Designing a minibinder against a CheY-like receiver domain

The binder covers a mixed surface of helices and loops on its target, a CheY-like response regulator receiver domain protein from Desulfatibacillum. Isoleucine, methionine, tyrosine and leucine side chains form a largely nonpolar patch there, with acidic and basic residues alongside.

Target sequence: MDMPEILIIDDEKEICTIFKMTLERAGYSVRAAQDGDEGIRLLKEKPVDLLIVDIIMPDKDGIETIVETRKNSPHVKIMAVSGGGRISSNEYLRMAKTLGANVTLEKPVTRDVLLSTVKELLG

Starting binder, 86 residues: MRRFRRRRRESEEDRRYIEELKEQIREATDLLERAKKTGDKDKITEIALEQFRILVRFRRKSEDEETDELIKELARLIAQLLEIVQ

Predicted structure:
């Protein structure tokens, strides 16, 4: 049986761990990367049904990752997440949506919101 | 006997940081005006991505409200650049 394949790209290891555990328990196959370059490599290795990407990362950022994904893998669903600072994420989420993200969420993302959003995108 | 209290002052580093951010906003504004004229989608996207990388660097250093407002302005300008390519 082909399980839906999810790739998480977030430089915060704890976020990757929590999201991966949550989604695996819900029946998804999940890989995680802690930077955009690793994430792009994993995208090329194996087909991905959903990309969950943090917009704010120190090296290869999530916006750039979205652009590259839309060029190379146009059918992959993209959930962009942003947050974790004093400054509102609204404009960053607008950017991600404009560049091809299917849904945008502001951190913190609760378990219920994560699961329902993934189900809506993939199901 | 008089004692000098250490005064809280904005550092020269903070002032330079704010000036750099203001310069990036001026540059982004100029780029937006040119982008409205050309319509070159690939070029506009390239410029917006570069401005976003700069924005992230400034966001990581932000510690005051004036800087926060300037960062929000730059983010708004970048979003406008990207909407032109829609």
């Amino acid at each position: 049986m082909d399980m839906p394949e999810i790739l998480i790209i977030d430089d915060e290891k704890e976020i990757c761990t929590i999201f991966k555990m949550t989604l695996e328990r819900a029946g998804y196959s999940v890989r995680a990367a802690q930077d955009g370059d690793e994430g792009i490599r994993l995208l090329k290795e194996k087909p991905v049904d959903l990309l969950i990407v943090d917009i704010i990362m120190p090296d290869k950022d999530g916006i750039e990752t979205i652009v590259e994904t839309r060029k190379n893998s146009p059918h992959v669903k993209i959930m962009a997440v942003s947050g974790g600072g004093r400054i509102s994420s609204n404009e960053y989420l607008r950017m991600a949506k404009t560049l091809g993200a299917n849904v945008t969420l502001e951190k913190p993302v609760t378990r219920d919101v994560l699961l329902s959003t993934v189900k809506e995108l993939l199901g | 006997m008089r004692r000098f209290r250490r005064r809280r002052r904005e550092s020269e580093e903070d002032r330079r940081y704010i000036e750099e951010l203001k310069e990036q906003i001026r540059e982004a504004t100029d780029l937006l005006e040119r982008a409205k004229k050309t319509g070159d989608k690939d070029k506009i996207t390239e410029i917006a991505l570069e401005q976003f990388r700069i924005l992230v660097r400034f966001r990581r250093k932000s510690e005051d409200e004036e800087t926060d407002e300037l960062i929000k302005e730059l983010a708004r300008l970048i979003a406008q650049l990207l909407e032109i390519v829609q």

At the start, the binder's helix 2 lies against target residues including I55, I56, I63 and Y92, while helix 3 runs past the target's I87, E91, R94, M95 and L99. All structures and binding outcomes here are computed, and none has been measured. Each candidate carries one or more mutations to the template, meaning the best design so far, and mutated positions always belong to the binder.

Candidate 1. In which direction does L to F at position 82 push predicted binding?

Prediction: Upward. On binder helix 3, leucine rests against the target's M95 and L99. Phenylalanine keeps both and also reaches target I63, suggesting that the larger ring fills this nonpolar patch more completely. The gain comes even though binder S62 loses its hydrogen bond to target R86. This candidate becomes the template.

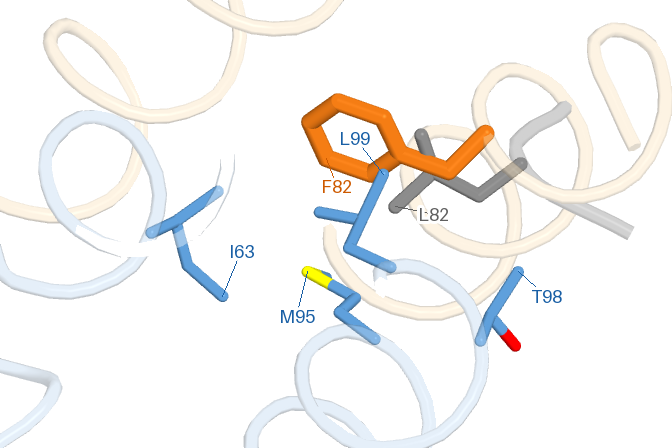
L to F at position 82, with the old side chain in gray, the new one in orange and target residues I63, M95, T98 and L99 in blue. In every panel, a dashed line is a polar contact in that particular model; the text goes by what most predictions agree on, which may be fewer bonds.

Candidate 2. If we introduce F to V at position 82 and E to D at position 83, does predicted binding go down?

Prediction: Yes, it drops sharply. In the template, binder F82 touches target I63, M95 and L99, and binder E83 forms a salt bridge with target R94. The candidate cannot be placed reliably on the target, so its contacts are unknown. Both new side chains are shorter and may fall short of their partners, but their effects cannot be separated. The template stays.

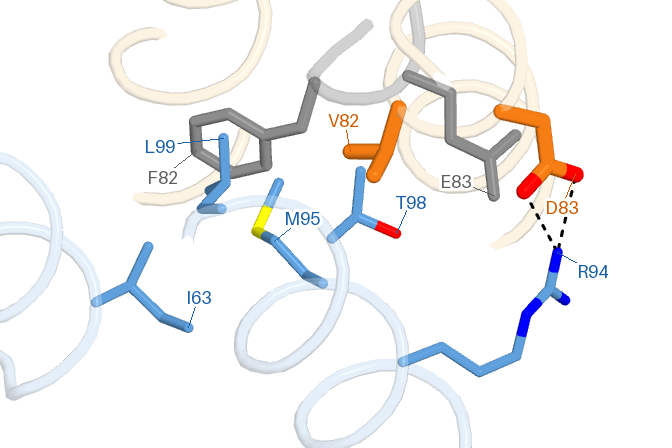
F to V at position 82 and E to D at position 83, with target I63, R94, M95, T98 and L99.

Candidate 3. If we introduce F to Y at position 4, should we expect the binder to improve?

Prediction: Yes, improvement is expected. Position 4 lies in helix 1, where neither ring makes lasting contact with the target, so the contacts do not explain the gain. The mutation joins the template.

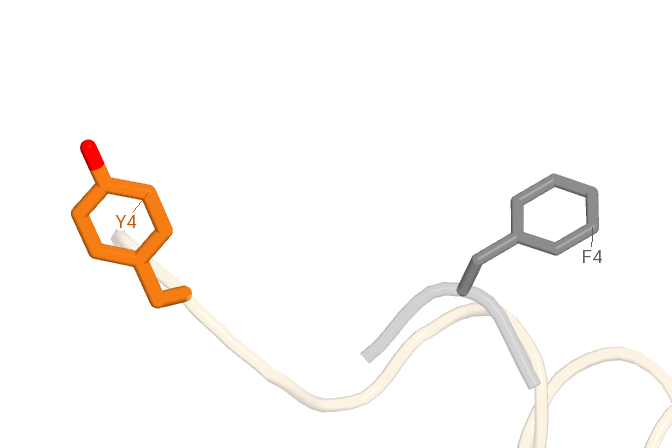
F to Y at position 4, with the old binder laid onto the new pose and no target residue near enough to draw.

Candidate 4. Do R to F at position 60 and Q to D at position 80 cost us anything in predicted binding?

Prediction: No, the candidate gains. On helix 2, arginine at position 60 leans on target P58, whereas phenylalanine spreads over I56, M57 and P58, a nonpolar stretch of loop suited to a ring. On helix 3, glutamine at position 80 only grazes target R94, whereas the negatively charged aspartate forms a salt bridge with it. Either mutation, or both, could account for the gain. Elsewhere, binder L49 loses touch with target E64, and binder R59 gives up its packing and hydrogen bond with target Y92. Both mutations are carried forward.

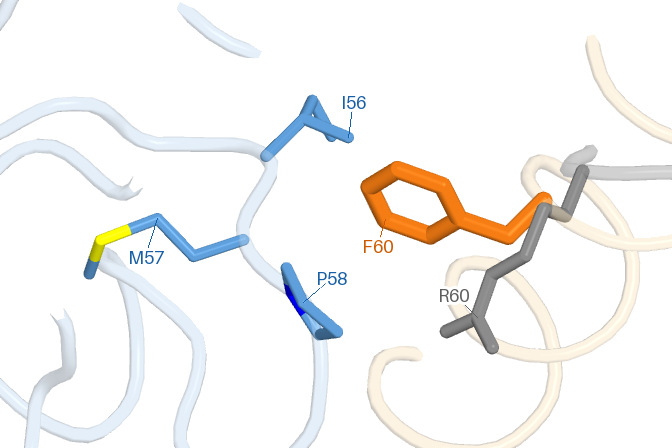
R to F at position 60, with target I56, M57 and P58.

Candidate 5. Gain, loss or no change from R to Q at position 53, E to Q at position 63, D to S at position 80 and E to L at position 83?

Prediction: A large loss. The template has salt bridges from binder R53 to target E64 and from binder D80 and E83 to target R94, while the binder's loop residue E63 only brushes target R86. Every replacement is uncharged, and no dependable bound arrangement emerges. Removing the salt bridges is a plausible cause, though no single mutation can be blamed. The template is unchanged.

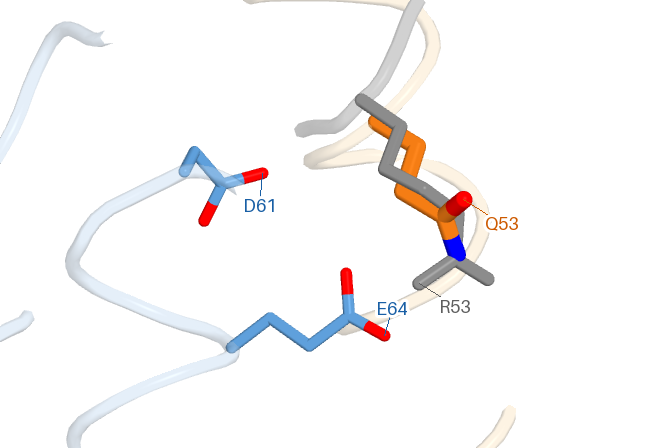
R to Q at position 53, with the candidate laid onto the template's pose beside target D61 and E64.

Candidate 6. Would the variant with K to R at position 72 be expected to bind more weakly than the template, or more strongly?

Prediction: Probably neither; they are roughly equal. This helix 3 lysine skims the target's I87 and S88, and arginine skims R86 and I87. Exchanging one long, positive side chain for another seems to matter little when contact is so light. The template keeps lysine.

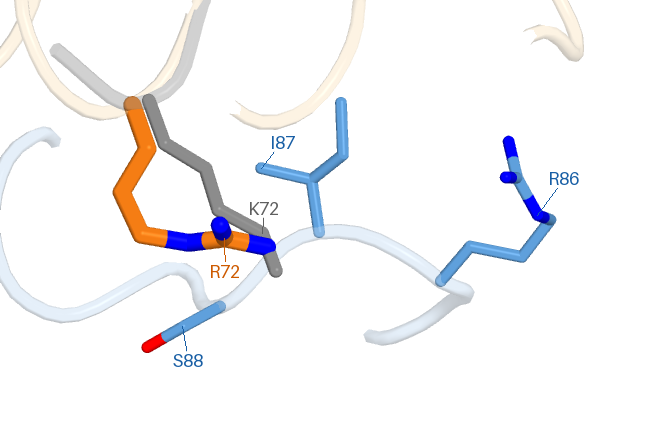
K to R at position 72, with target R86, I87 and S88.

Candidate 7. In which direction do K to R at position 43, R to Q at position 59, K to Q at position 72 and R to K at position 76 push predicted binding?

Prediction: Upward. On helix 2, binder R59 touches target I56 and I87 but holds its positive charge near target R86. Neutral glutamine keeps the I87 contact and both packs against and hydrogen bonds to target Y92, probably easing repulsion as well. On helix 3, glutamine at position 72 settles against target I87, which lysine only skims.

Lysine at position 76 keeps arginine's contact with target E91 and adds a backbone hydrogen bond to target R94, although this puts like charges close together. Binder A79 loses its contact with R94, and position 43 has no lasting contact in either form. The credit belongs to the set, and all four mutations enter the template.

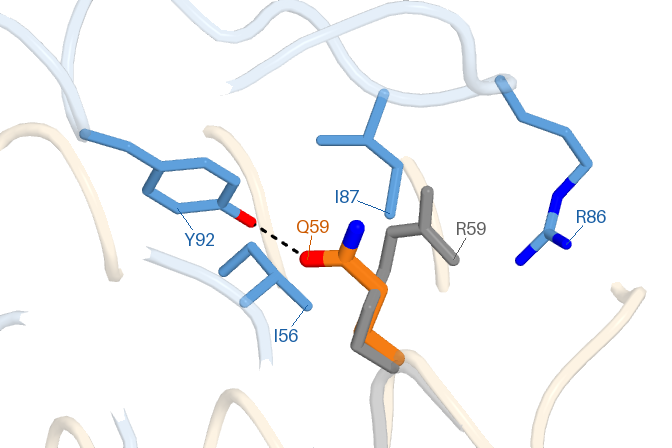
R to Q at position 59, with target I56, R86, I87 and Y92.

Candidate 8. If we introduce L to Y at position 55, V to I at position 56, Q to F at position 59 and A to V at position 75, does predicted binding go down?

Prediction: Yes, it drops. On helix 2, tyrosine at position 55 adds a hydrogen bond to target Y92, and isoleucine at position 56 extends from target I56 to P58 and D61. Phenylalanine at position 59, however, lies on target I56 and I87 and loses glutamine's packing and hydrogen bond with Y92. Valine at position 75 on helix 3 touches target E91 and Y92, as alanine does.

Elsewhere, binder F52 parts from target I56, binder I78 parts from target M95, and binder K76 loses its backbone hydrogen bond to target R94. Four larger side chains together may crowd the interface. None is kept.

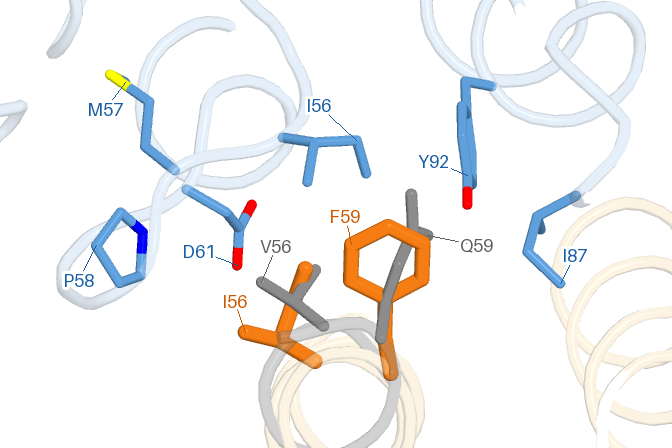
Q to F at position 59 and V to I at position 56, with target I56, M57, P58, D61, I87 and Y92.

Candidate 9. If we introduce E to A at position 19, should we expect the binder to improve?

Prediction: No, expect no meaningful change. Neither glutamate nor alanine at this helix 1 position engages the target consistently, which fits the result. The template stays.

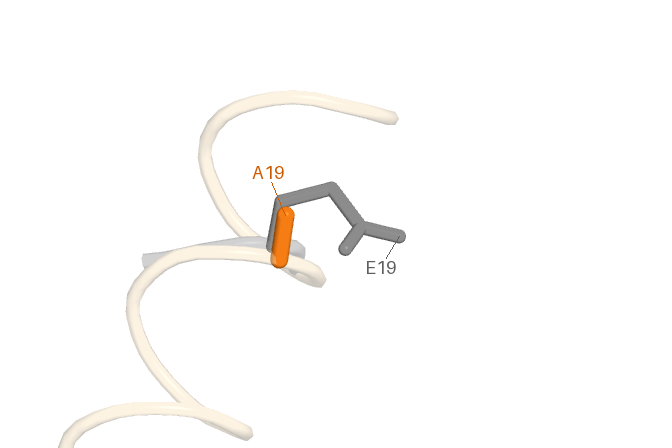
E to A at position 19, with no target residue near enough to draw.

Candidate 10. Does R to Y at position 6 cost us anything in predicted binding?

Prediction: No cost; binding holds. The mutation trades a charge for an aromatic ring on helix 1, but neither has a stable partner on the target. It is not carried forward.

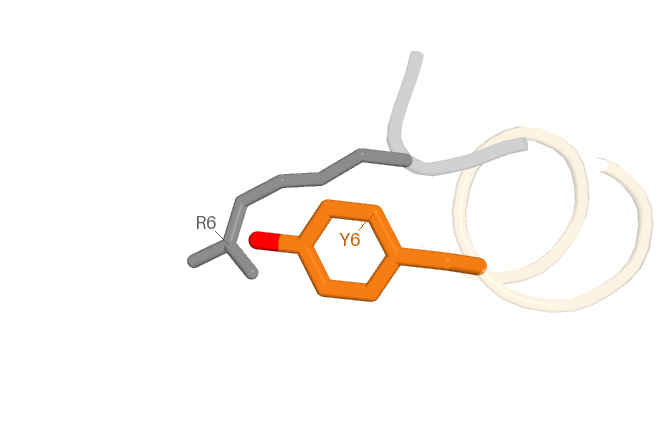
R to Y at position 6, with the old binder laid onto the new pose and no target residue within drawing range.

Candidate 11. Gain, loss or no change from F to E at position 52 and F to L at position 82?

Prediction: A large loss. Binder F52 on helix 2 nestles among target I55, I56, D61, I63, Y92 and M95. Glutamate retains packing only with I63 and Y92 and brings a negative charge close to D61, probably a poor match for a largely nonpolar pocket beside an acid. Leucine at position 82 gives up target I63, undoing the favorable mutation of candidate 1, so both changes may contribute.

Other contacts shift too. Binder V56 moves from target I56 to D61 and Y92, binder R53 gains packing with target E64, and binder S62 and D68 lose their polar links to target R86. The template keeps both phenylalanines.

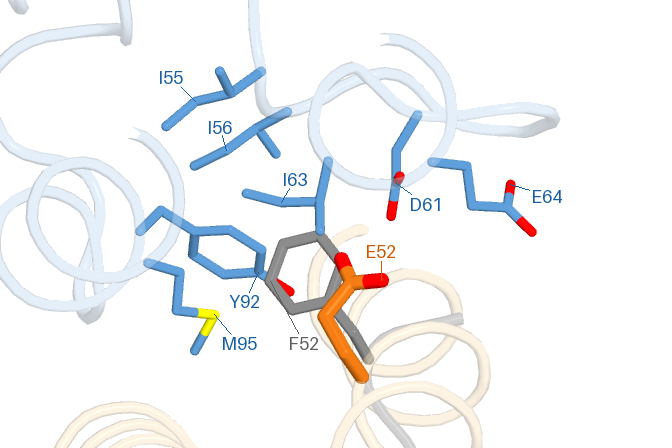
F to E at position 52, with target I55, I56, D61, I63, E64, Y92 and M95.

Candidate 12. Would the variant with F to Y at position 52 and E to L at position 83 be expected to bind more weakly than the template, or more strongly?

Prediction: Much more weakly, most likely. Tyrosine hydrogen bonds to the backbone of target I55 and still touches D61, I63, Y92 and M95, but no longer packs against I55 or I56. Leucine at position 83 stays on target T98 but cannot form glutamate's salt bridge with R94. Binder V56 also loses target I56, and binder A75 loses target Y92. The added hydroxyl may disturb the pocket, the missing bridge may be costly, or both. Neither mutation is kept.

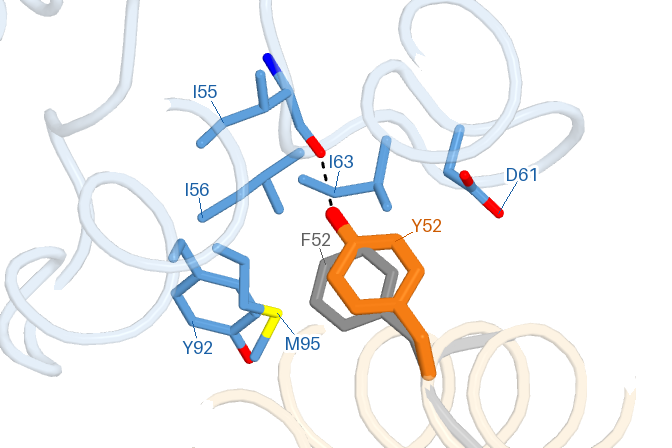
F to Y at position 52, with target I55, I56, D61, I63, Y92 and M95.

Candidate 13. In which direction do L to I at position 49, E to D at position 63, I to N at position 78 and Q to D at position 86 push predicted binding?

Prediction: Steeply downward. In the template, binder L49 on helix 2 meets target V67, and binder I78 on helix 3 meets target M95. The binder's terminal Q86 lies on target T98 and L99, and its E63 brushes target R86. The candidate's placement is too uncertain to reveal new contacts. Polar asparagine and charged aspartate may suit those mostly nonpolar partners poorly, but no cause is isolated. The template stands.

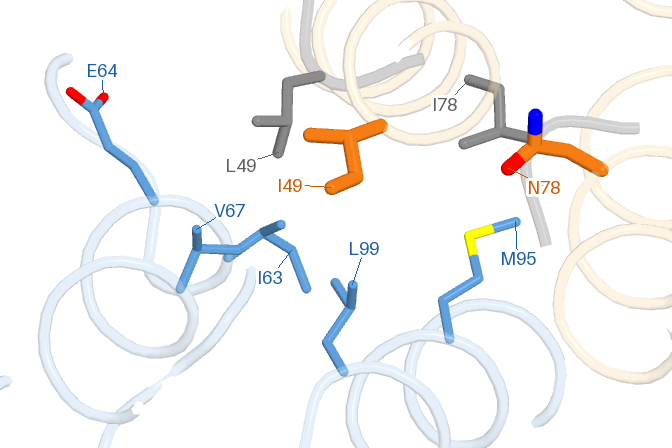
L to I at position 49 and I to N at position 78, with target I63, E64, V67, M95 and L99.

Candidate 14. If we introduce L to Y at position 49, does predicted binding go down?

Prediction: Yes, it falls a long way. Leucine touches target V67, while tyrosine reaches I63 and E64 as well. On helix 3, binder A79 gains contact with target R94 as binder K76 loses its backbone hydrogen bond to it. These contacts do not readily explain so large a drop, though the bulky ring may shift how the helices sit. Touching more of the target need not mean fitting it better. Leucine stays.

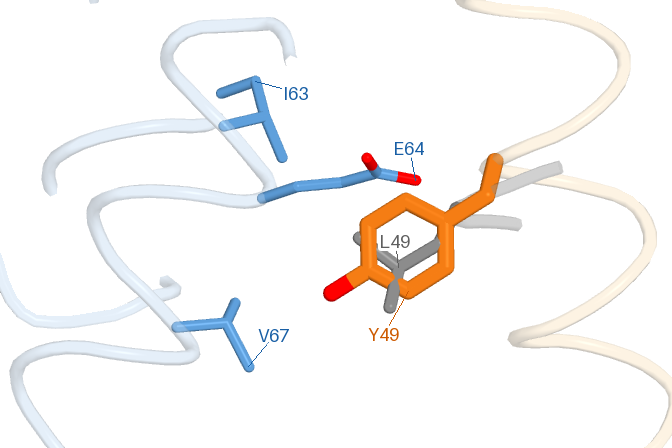
L to Y at position 49, with target I63, E64 and V67.

Candidate 15. If we introduce S to D at position 62, E to W at position 63, Q to L at position 72 and F to A at position 82, should we expect the binder to improve?

Prediction: No, expect a steep decline. In the binder's loop, S62 makes a backbone hydrogen bond to target R86 and E63 brushes it, but neither replacement keeps a lasting contact. Leucine at position 72 retains target I87 and adds S88. Alanine at position 82 touches only target T98, abandoning I63, M95 and L99. Binder K76 loses both its hydrogen bond and its like-charge approach to target R94, which binder A79 now touches. Losing the ring and the loop contact could each contribute. The template is retained.

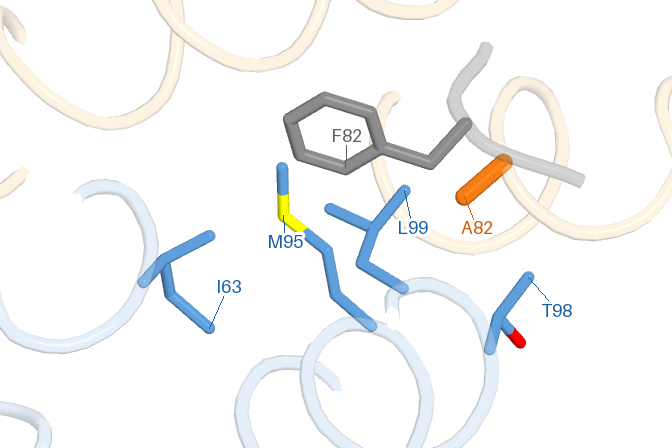
F to A at position 82, with target I63, M95, T98 and L99.

Candidate 16. Does E to N at position 63 cost us anything in predicted binding?

Prediction: No cost; binding holds. Both side chains make only glancing contact with target R86, suggesting that the charge at this loop position contributes little. The template keeps glutamate.

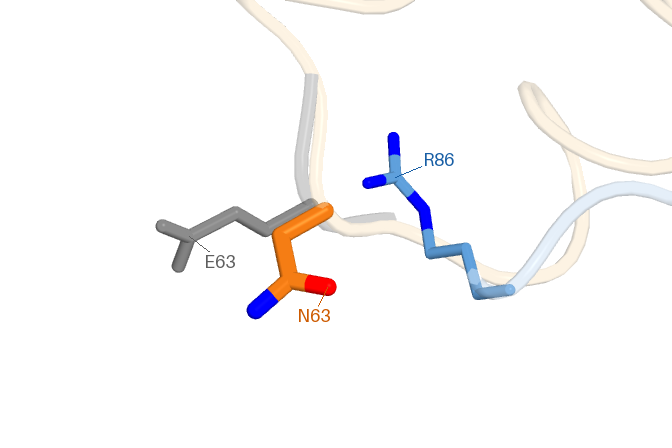
E to N at position 63, with target R86.

The best design overall is candidate 7, which also carries the mutations of candidates 1, 3 and 4. It is predicted to bind far better than the starting design, and its interface is modelled with confidence.

Final sequence: MRRYRRRRRESEEDRRYIEELKEQIREATDLLERAKKTGDKDRITEIALEQFRILVRFQFKSEDEETDELIQELAKLIADLFEIVQ

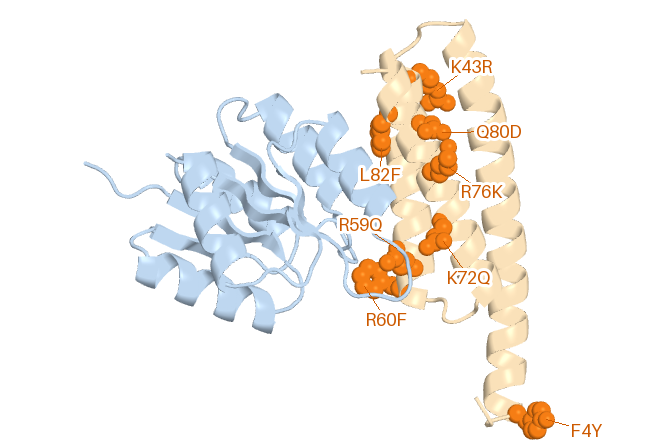
The whole final complex, with the target in pale blue, the binder in pale orange and side chains that differ from the start as orange spheres.

Against this target, the predictions favor a nonpolar center built from binder helices 2 and 3. Phenylalanine at position 52 occupies the pocket around target I55, I63, Y92 and M95, and phenylalanine at position 82 spans target I63, M95 and L99. Leucine suits position 49, beside target V67. Phenylalanine at position 60 covers the target loop from I56 to P58, and isoleucine at position 78 rests on target M95. Of these choices, only those at positions 49 and 82 are supported by single mutations.

Around that center, the favored designs match the target's charges: arginine at position 53 faces target E64, aspartate at position 68 faces target R86, and acids at positions 80 and 83 face target R94. Neutral glutamines at positions 59 and 72 lie along the target loop that carries R86 and I87. These preferences rest on modelled contacts and grouped mutations, so each is less certain individually.

The predictions argue against tyrosine at position 49, and against combinations that shrink position 82, put a charge or hydroxyl at position 52, make position 78 polar, strip away salt bridges or enlarge several interface side chains at once.